The target is a GIY-YIG nuclease family protein from Pseudomonadota.

Target sequence: MSQWVRRSHFQKRTRHLYALVFDQERAVYIGQTVNPKQRASQHRASAGGWLRPHRMVLLEAIVGTYVQAEEREYVWRWVAHIKGWRVYVQPPNVMVDLGRRMGLLRRLEAWRTRWIVGWPVSRA

Starting minibinder: MADNREFSSEEEALDAILAHYESDPGMMRVLRKYAGSGSARELLREIHLYFVKNYGIDPSDYDRFMASFTPSDLEQLQELARKAAQ

Predicted structure:
């Protein structure tokens, strides 16, 4: 049982980085999932979800482990910040603290990601 | 929120960064070229130029790019370059 769960978390899978976009607030929540449709439904649920209008925008897909996708979440939070968007981490409006302790790797990767992938949230 | 990824030592953090960039030969060449011989800000400038040249990105972001890194980031960057040359 526990061996199964550990292997699943370390296996390379297609994992989707996404933004929930709150257009009226110029804000996003950044997440990752193997199943975007299911995750979108969870985010709309009254328990633990967001109770105000939002739309899901897919940012990128990676073939990677859970930890690799989690690292991309942090990178995308910084990308959102440098594009001038508020970044939520939990309902209803708890904002991330992006202070100066973001770390060298995440800063480099955020700039690279912004330039290579772009910021599709602005249009979509 | 502060950086919530924690390592048991700075060396472990630098090793993780280096392992990440091992799949990017251009970045590795930049790091090795400047190991121990230049300032961290000069190395950061060269990384920006690598991103402009290799990815065709608009150079007008230069000032914002350079200003987004802290003194601690620059110290890490210089040590990362030294490790890349080993």
């Amino acid at each position: 049982m526990s061996q199964w769960v550990r292997r699943s978390h370390f296996q390379k899978r297609t994992r989707h980085l996404y933004a929930l976009v709150f257009d009226q607030e110029r804000a996003v929540y950044i997440g990752q999932t193997v199943n975007p449709k299911q995750r979108a439904s969870q985010h709309r649920a009254s328990a633990g979800g967001w109770l105000r209008p939002h739309r899901m925008v897919l940012l990128e897909a990676i073939v990677g482990t859970y930890v690799q996708a989690e690292e991309r979440e942090y990178v995308w939070r910084w990308v959102a910040h440098i594009k001038g968007w508020r970044v939520y981490v939990q309902p209803p409006n708890v904002m991330v603290d992006l202070g100066r302790r973001m770390g060298l790797l995440r800063r480099l990767e955020a700039w690279r990601t912004r330039w290579i992938v772009g910021w599709p949230v602005s249009r979509a | 929120m502060a950086d919530n990824r924690e390592f048991s030592s700075e060396e472990e953090a630098l090793d993780a960064i280096l392992a990440h960039y091992e799949s990017d030969p251009g970045m590795m060449r930049v790091l090795r070229k400047y190991a121990g011989s230049g300032s961290a800000r000069e190395l950061l400038r060269e990384i920006h130029l690598y991103f402009v040249k290799n990815y065709g990105i608009d150079p007008s972001d230069y000032d914002r790019f350079m200003a987004s890194f802290t003194p601690s980031d620059l110290e890490q960057l210089q040590e990362l370059a030294r490790k890349a040359a080993q």

However plausible they look, all structures and binding effects here are computed, not measured.

## Round 1

The predicted binding call for M27F/I47M/D61W is a loss. In the starting design, the first incumbent, binder Met27 and Ile47 only graze target Leu108, while Asp61 on helix 4 lies against target Trp111 and forms a salt bridge with Arg114. Tryptophan cannot keep that charge pair. The variant has no reliable placement on the target, so its contacts are unknown.

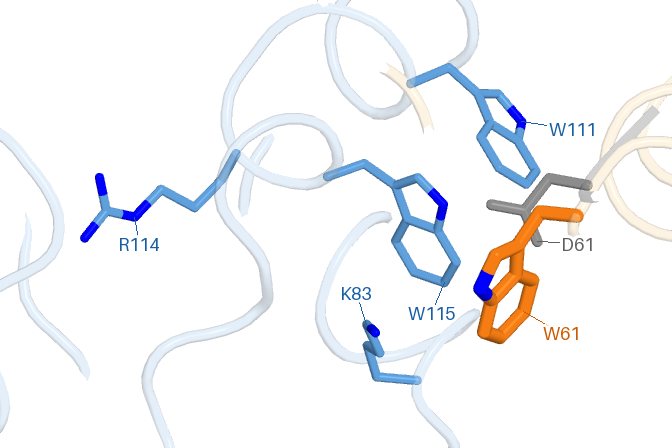
D61W near target Trp111, Arg114 and Trp115, with the old side chain gray, the new one orange and target residues blue. These views use one predicted model apiece and draw its polar contacts as dashes; the discussion ignores those that don't recur across predictions.

## Round 2

Y55L/D61L/D73E in the binder is predicted to weaken binding greatly, and no dependable pose emerges. Loop residue Tyr55 normally rests on target Arg112 and Ile116. Asp73 on helix 5 pairs with target Arg107 and hydrogen-bonds to the Leu104 backbone. Glutamate keeps that charge at a longer reach, while the leucines remove a ring and the partner for target Arg114. Any of these could contribute.

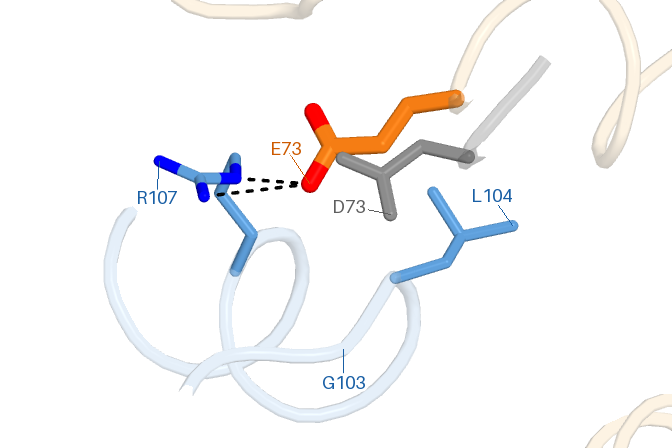
D73E beside target Gly103, Leu104 and Arg107.

## Round 3

With I57V/D61K/F65L, predicted binding goes down sharply and the pose becomes uncertain. Binder Ile57 only brushes target Trp115. The likelier costs are on helix 4, where lysine would face the like charge of target Arg114 and leucine replaces the ring lying against Trp111.

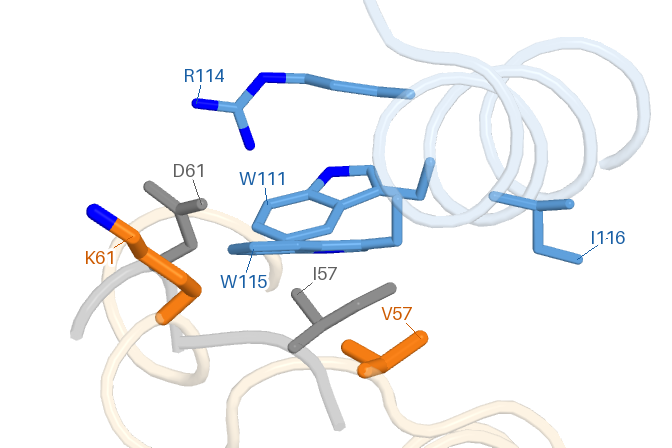
I57V and D61K near target Trp111, Arg114 and Trp115.

## Round 4

The computed call for I17T is essentially no change. On binder helix 1, threonine touches target Leu105 as isoleucine does, suggesting that a smaller, more polar side chain suffices here. The incumbent stays.

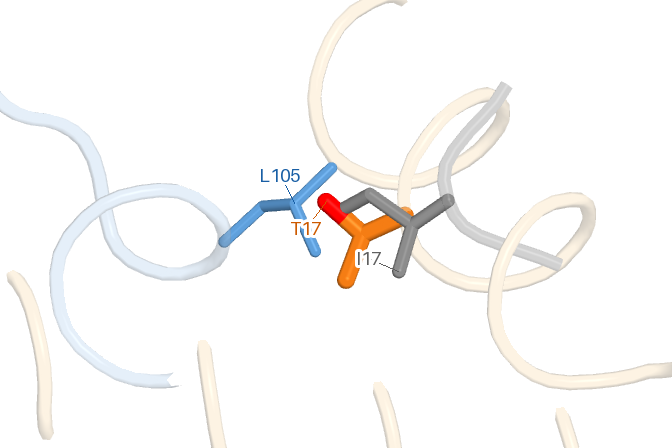
I17T beside target Leu105.

## Round 5

D3W/L44F/F51L weakens predicted binding, leaving no trustworthy pose. Binder Asp3 skims target Arg101, Gly103 and Arg106, Phe51 skims Leu108 and Arg112, and Leu44 has no lasting contact. These faint contacts do not explain the loss.

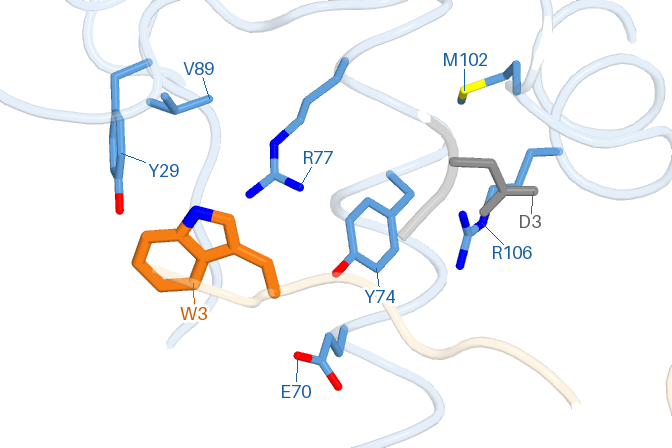
D3W, with the variant overlaid on the earlier pose, near target Arg77, Met102 and Arg106.

## Round 6

Under M1F/A2Q/Q76R, modelled binding falls and the binder's placement is unresolved. Its first two residues make no persistent contact, but Gln76 on helix 5 sits against target Leu104. Arginine there may be unwelcome on an already arginine-rich stretch of target.

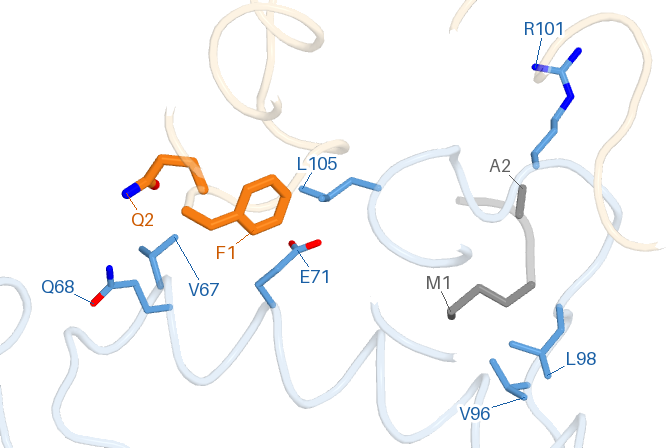
M1F and A2Q, with the variant overlaid on the earlier pose, near target Leu98, Arg101 and Leu105.

## Round 7

The predicted call for D3Q/D61F/F65R is a large loss, without a reliable pose. Binder Asp3 is peripheral, but the other substitutions remove the salt bridge to target Arg114 and put a charge where Phe65 covers target Trp111. The new ring at position 61 apparently does not compensate.

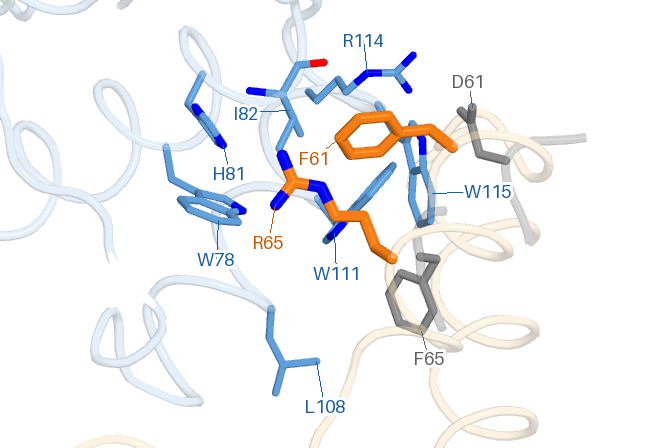
D61F and F65R, with the variant overlaid on the earlier pose, near target Trp111, Arg114 and Trp115.

## Round 8

I17P/F65L/Q76W is expected to weaken binding severely, and no convincing complex forms. Proline may distort binder helix 1 where it meets target Leu105. The variant also gives up the Phe65 ring against target Trp111 and adds bulk beside Leu104, so the cause cannot be narrowed down.

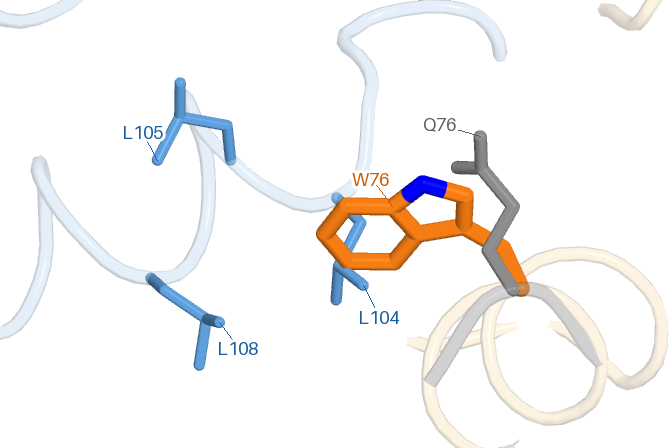
Q76W, with the variant overlaid on the earlier pose, near target Leu104, Leu105 and Leu108.

## Round 9

With F69N alone, predicted binding drops steeply and the pose is no longer dependable. Binder Phe69, in the loop after helix 4, nestles against target Leu104, Arg107 and Leu108. A small polar amide probably cannot cover this largely greasy patch.

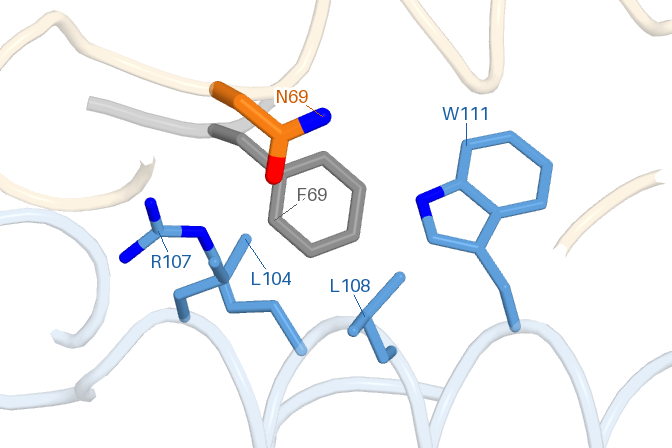
F69N among target Leu104, Arg107, Leu108 and Trp111.

## Round 10

The computed call for D61E/R64M/D73Q is a large gain. Binder Glu61 keeps the Trp111 contact and Arg114 salt bridge on the target, and adds a hydrogen bond to Trp115. Met64 gives up arginine's hydrogen bond to the target Ile82 backbone but stays against Trp111, plausibly relieving repulsion from Arg114.

Binder Gln73 trades the salt bridge with target Arg107 for a hydrogen bond and packing, and its backbone partner switches from Leu104 to Met102. Elsewhere, binder Ile17 reaches target Leu104, and binder Tyr55 leaves target Arg112. Credit cannot be divided among the substitutions, and all three enter the new incumbent.

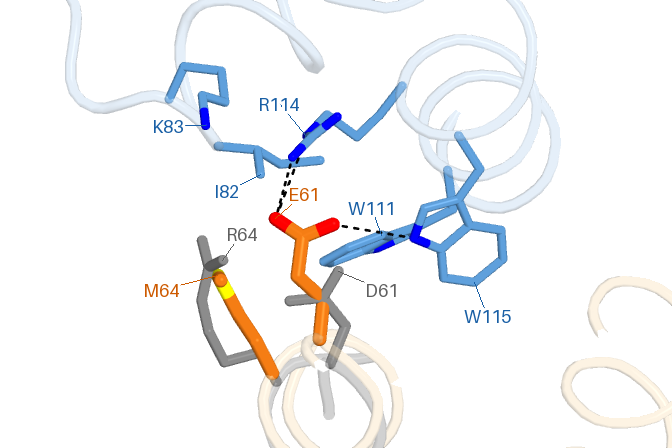
D61E and R64M near target Ile82, Trp111, Arg114 and Trp115.

## Round 11

H20F/F65I/Q73S greatly weakens predicted binding, with no settled pose. Binder His20 touches target Leu105 and hydrogen-bonds to Glu109, a bond phenylalanine cannot make. Isoleucine removes the ring against target Trp111 and Trp115, and serine may be too short for Gln73's bonds to Met102 and Arg107.

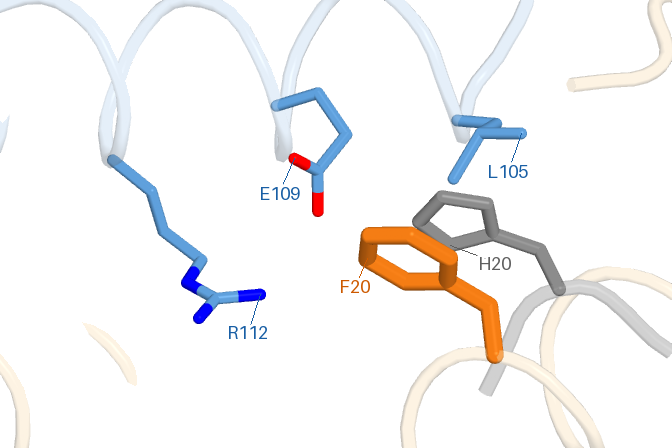
H20F near target Leu105, Glu109 and Arg112.

## Round 12

With F51Y, predicted binding goes up. Both rings, on binder helix 3, lie against target Arg112 and Trp115. Binder Gln73 gains contact with target Leu104, while binder Tyr21 loses its hydrogen bond to target Glu109. The hydroxyl may suit the polar surroundings of an arginine, but no new bond to it explains the gain. Tyr51 is carried forward.

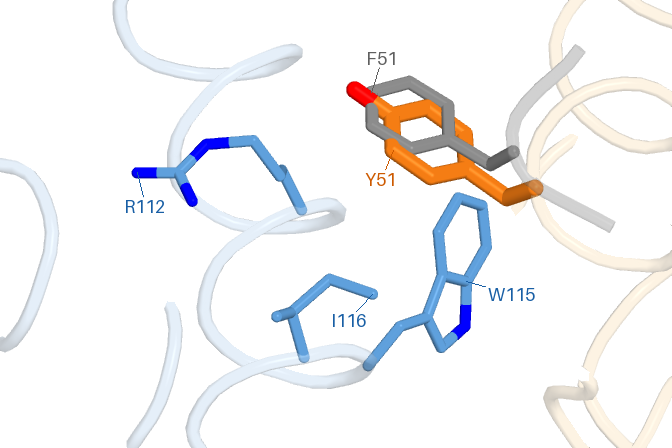
F51Y beside target Arg112, Trp115 and Ile116.

## Round 13

The predicted call for I17L is little or no change. Binder Leu17 keeps target Leu105 but loses Leu104, and binder Tyr21 slips off Leu105. These contacts seem to have some slack, and the incumbent keeps Ile17.

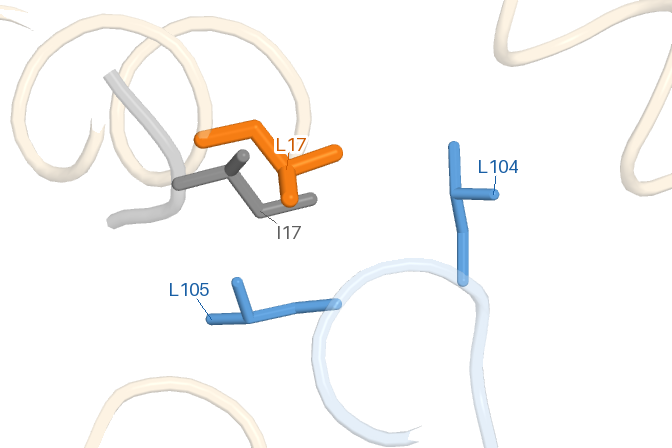
I17L beside target Leu104 and Leu105.

## Round 14

Y51Q/Y55I/F65H weakens modelled binding and shifts the pose. Binder Gln51 retains only target Arg112 and His65 only Trp111, both losing Trp115, while position 55 moves from Ile116 to Trp115. Binder Glu61 loses its bond to target Trp115, Met64 leaves Trp111, and His48 swaps Trp115 for Trp111.

Binder Val52 reaches target Trp115 and Tyr21 regains its bond to Glu109, but these apparently cannot make up for the lost aromatic cover.

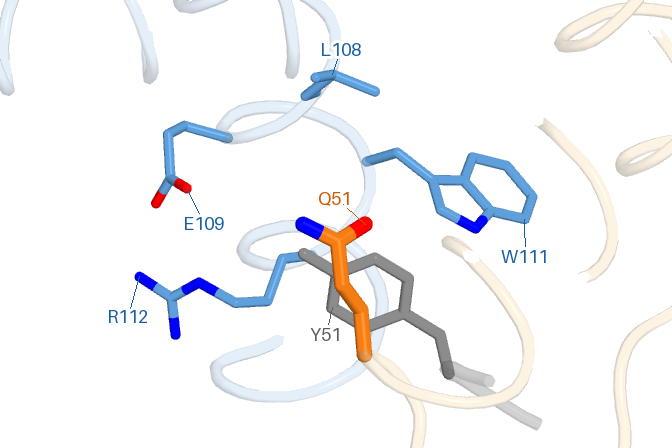
Y51Q, with the old binder overlaid on the new pose, near target Leu108, Trp111 and Arg112.

## Round 15

Under Y51F/I57A/Q73D, predicted binding declines. Binder Phe51 holds target Trp115 but loses Arg112, which binder Tyr55 picks up. Ala57 still touches Trp115, though binder His48 no longer does. Asp73 restores the salt bridge to target Arg107 and bonds to the backbone of Leu104 instead of Met102. Undoing F51Y may account for the loss, so aspartate is not shown to be at fault.

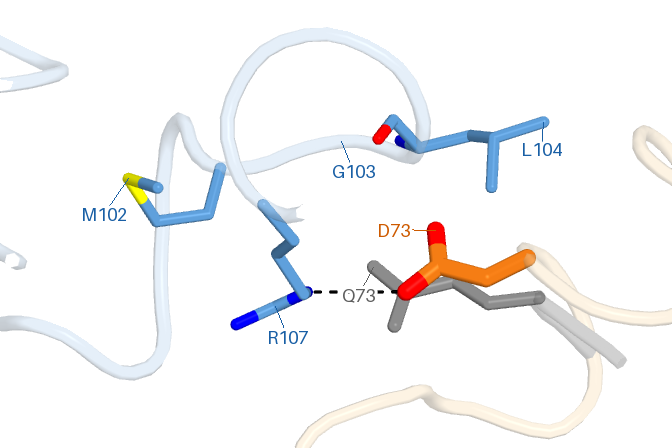
Q73D beside target Met102, Leu104 and Arg107.

## Round 16

The computed call for E22R/L49R/I57R is a gain. None of the new arginines holds a steady target contact, and position 57 gives up target Trp115. Elsewhere, binder Tyr21 bonds to target Glu109 again, Val52 meets Trp115 and Met64 meets Ile82, while Tyr55 leaves Ile116. The benefit is presumably indirect, and all three substitutions join the incumbent.

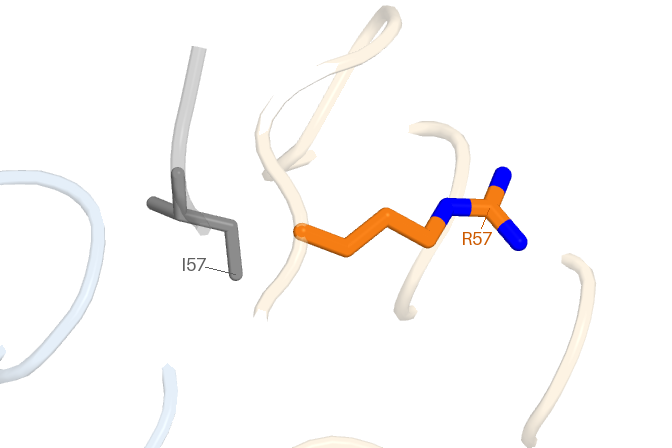
I57R, with the old binder overlaid on the new pose and no target residue close enough to draw.

## Round 17

D3S/H20I/Q73F is predicted to weaken binding greatly, and the pose moves. Binder Ser3 loses a glancing contact with target Arg101. Ile20 touches target Glu109 without bonding to it and leaves Leu105. Phe73 lies on target Gly103, Leu104 and Arg107 but forfeits glutamine's hydrogen bonds.

Binder Tyr21 also loses target Leu105, Leu108 and Glu109. New packing of binder Ile17 on Leu108 and Phe69 on Trp111 seems a poor exchange.

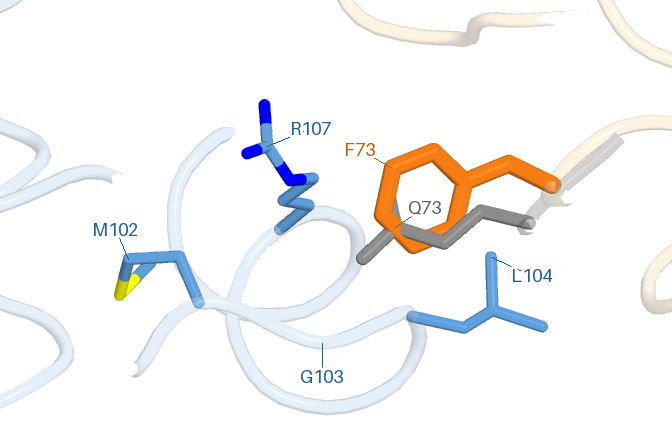
Q73F beside target Met102, Gly103, Leu104 and Arg107.

## Round 18

With H20Y/H48W/S68I, predicted binding falls a long way and no credible pose remains. Larger rings replace binder His20, at target Leu105 and Glu109, and His48, against Trp115. Binder Ser68 hydrogen-bonds to target Trp111 and makes a backbone hydrogen bond with Arg107, and isoleucine removes its hydroxyl. Crowding and lost polar contacts are both plausible causes.

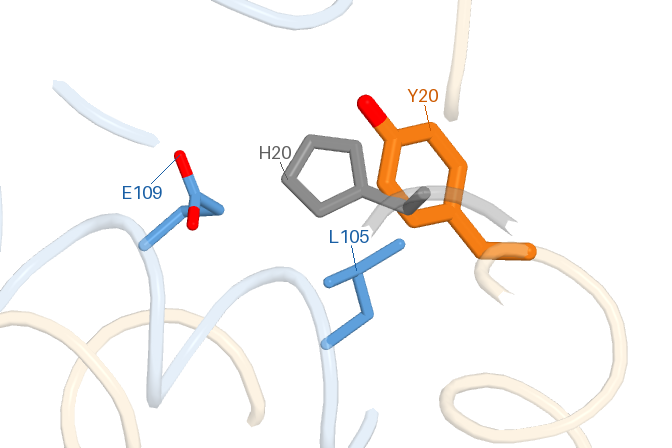
H20Y, with the variant overlaid on the earlier pose, near target Leu105 and Glu109.

## Final design and preferences

The best design comes from round 16 and carries E22R/L49R/F51Y/I57R/D61E/R64M/D73Q. It is predicted to bind far better than the start, with a confidently modelled interface.

Final sequence: MADNREFSSEEEALDAILAHYRSDPGMMRVLRKYAGSGSARELLREIHRYYVKNYGRDPSEYDMFMASFTPSQLEQLQELARKAAQ

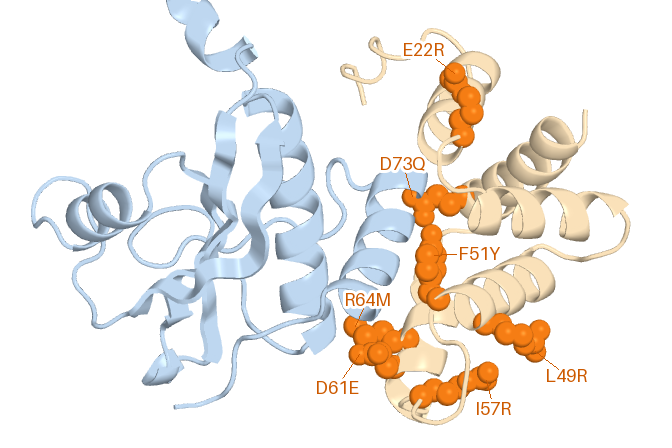
The final complex, with the target pale blue, the binder pale orange and side chains that differ from the start as orange spheres.

The predictions favor aromatic cover along the target helix from Leu104 to Ile116. Binder Phe69 covers Leu104, Arg107 and Leu108, and Phe65 covers Trp111 and Trp115. Tyr51, preferred to phenylalanine, meets Arg112, Trp115 and Ile116, with His48 and Val52 also on Trp115. Binder position 17, against target Leu105, accepts isoleucine, leucine or threonine.

They also favor polar partners around that core: binder His20 and Tyr21 for target Glu109, Ser68 for Trp111, and Gln73 for Arg107 and the Met102 backbone. Near target Arg114, the preferred combination is acidic Glu61 with neutral Met64, which rests on target His81, Ile82 and Trp111.

The clearest thing to avoid is trading Phe69 for a small polar residue such as asparagine. Replacing His20 or Phe65, or removing the acid at binder position 61, always accompanies weaker predicted binding, though each is tested only alongside other substitutions.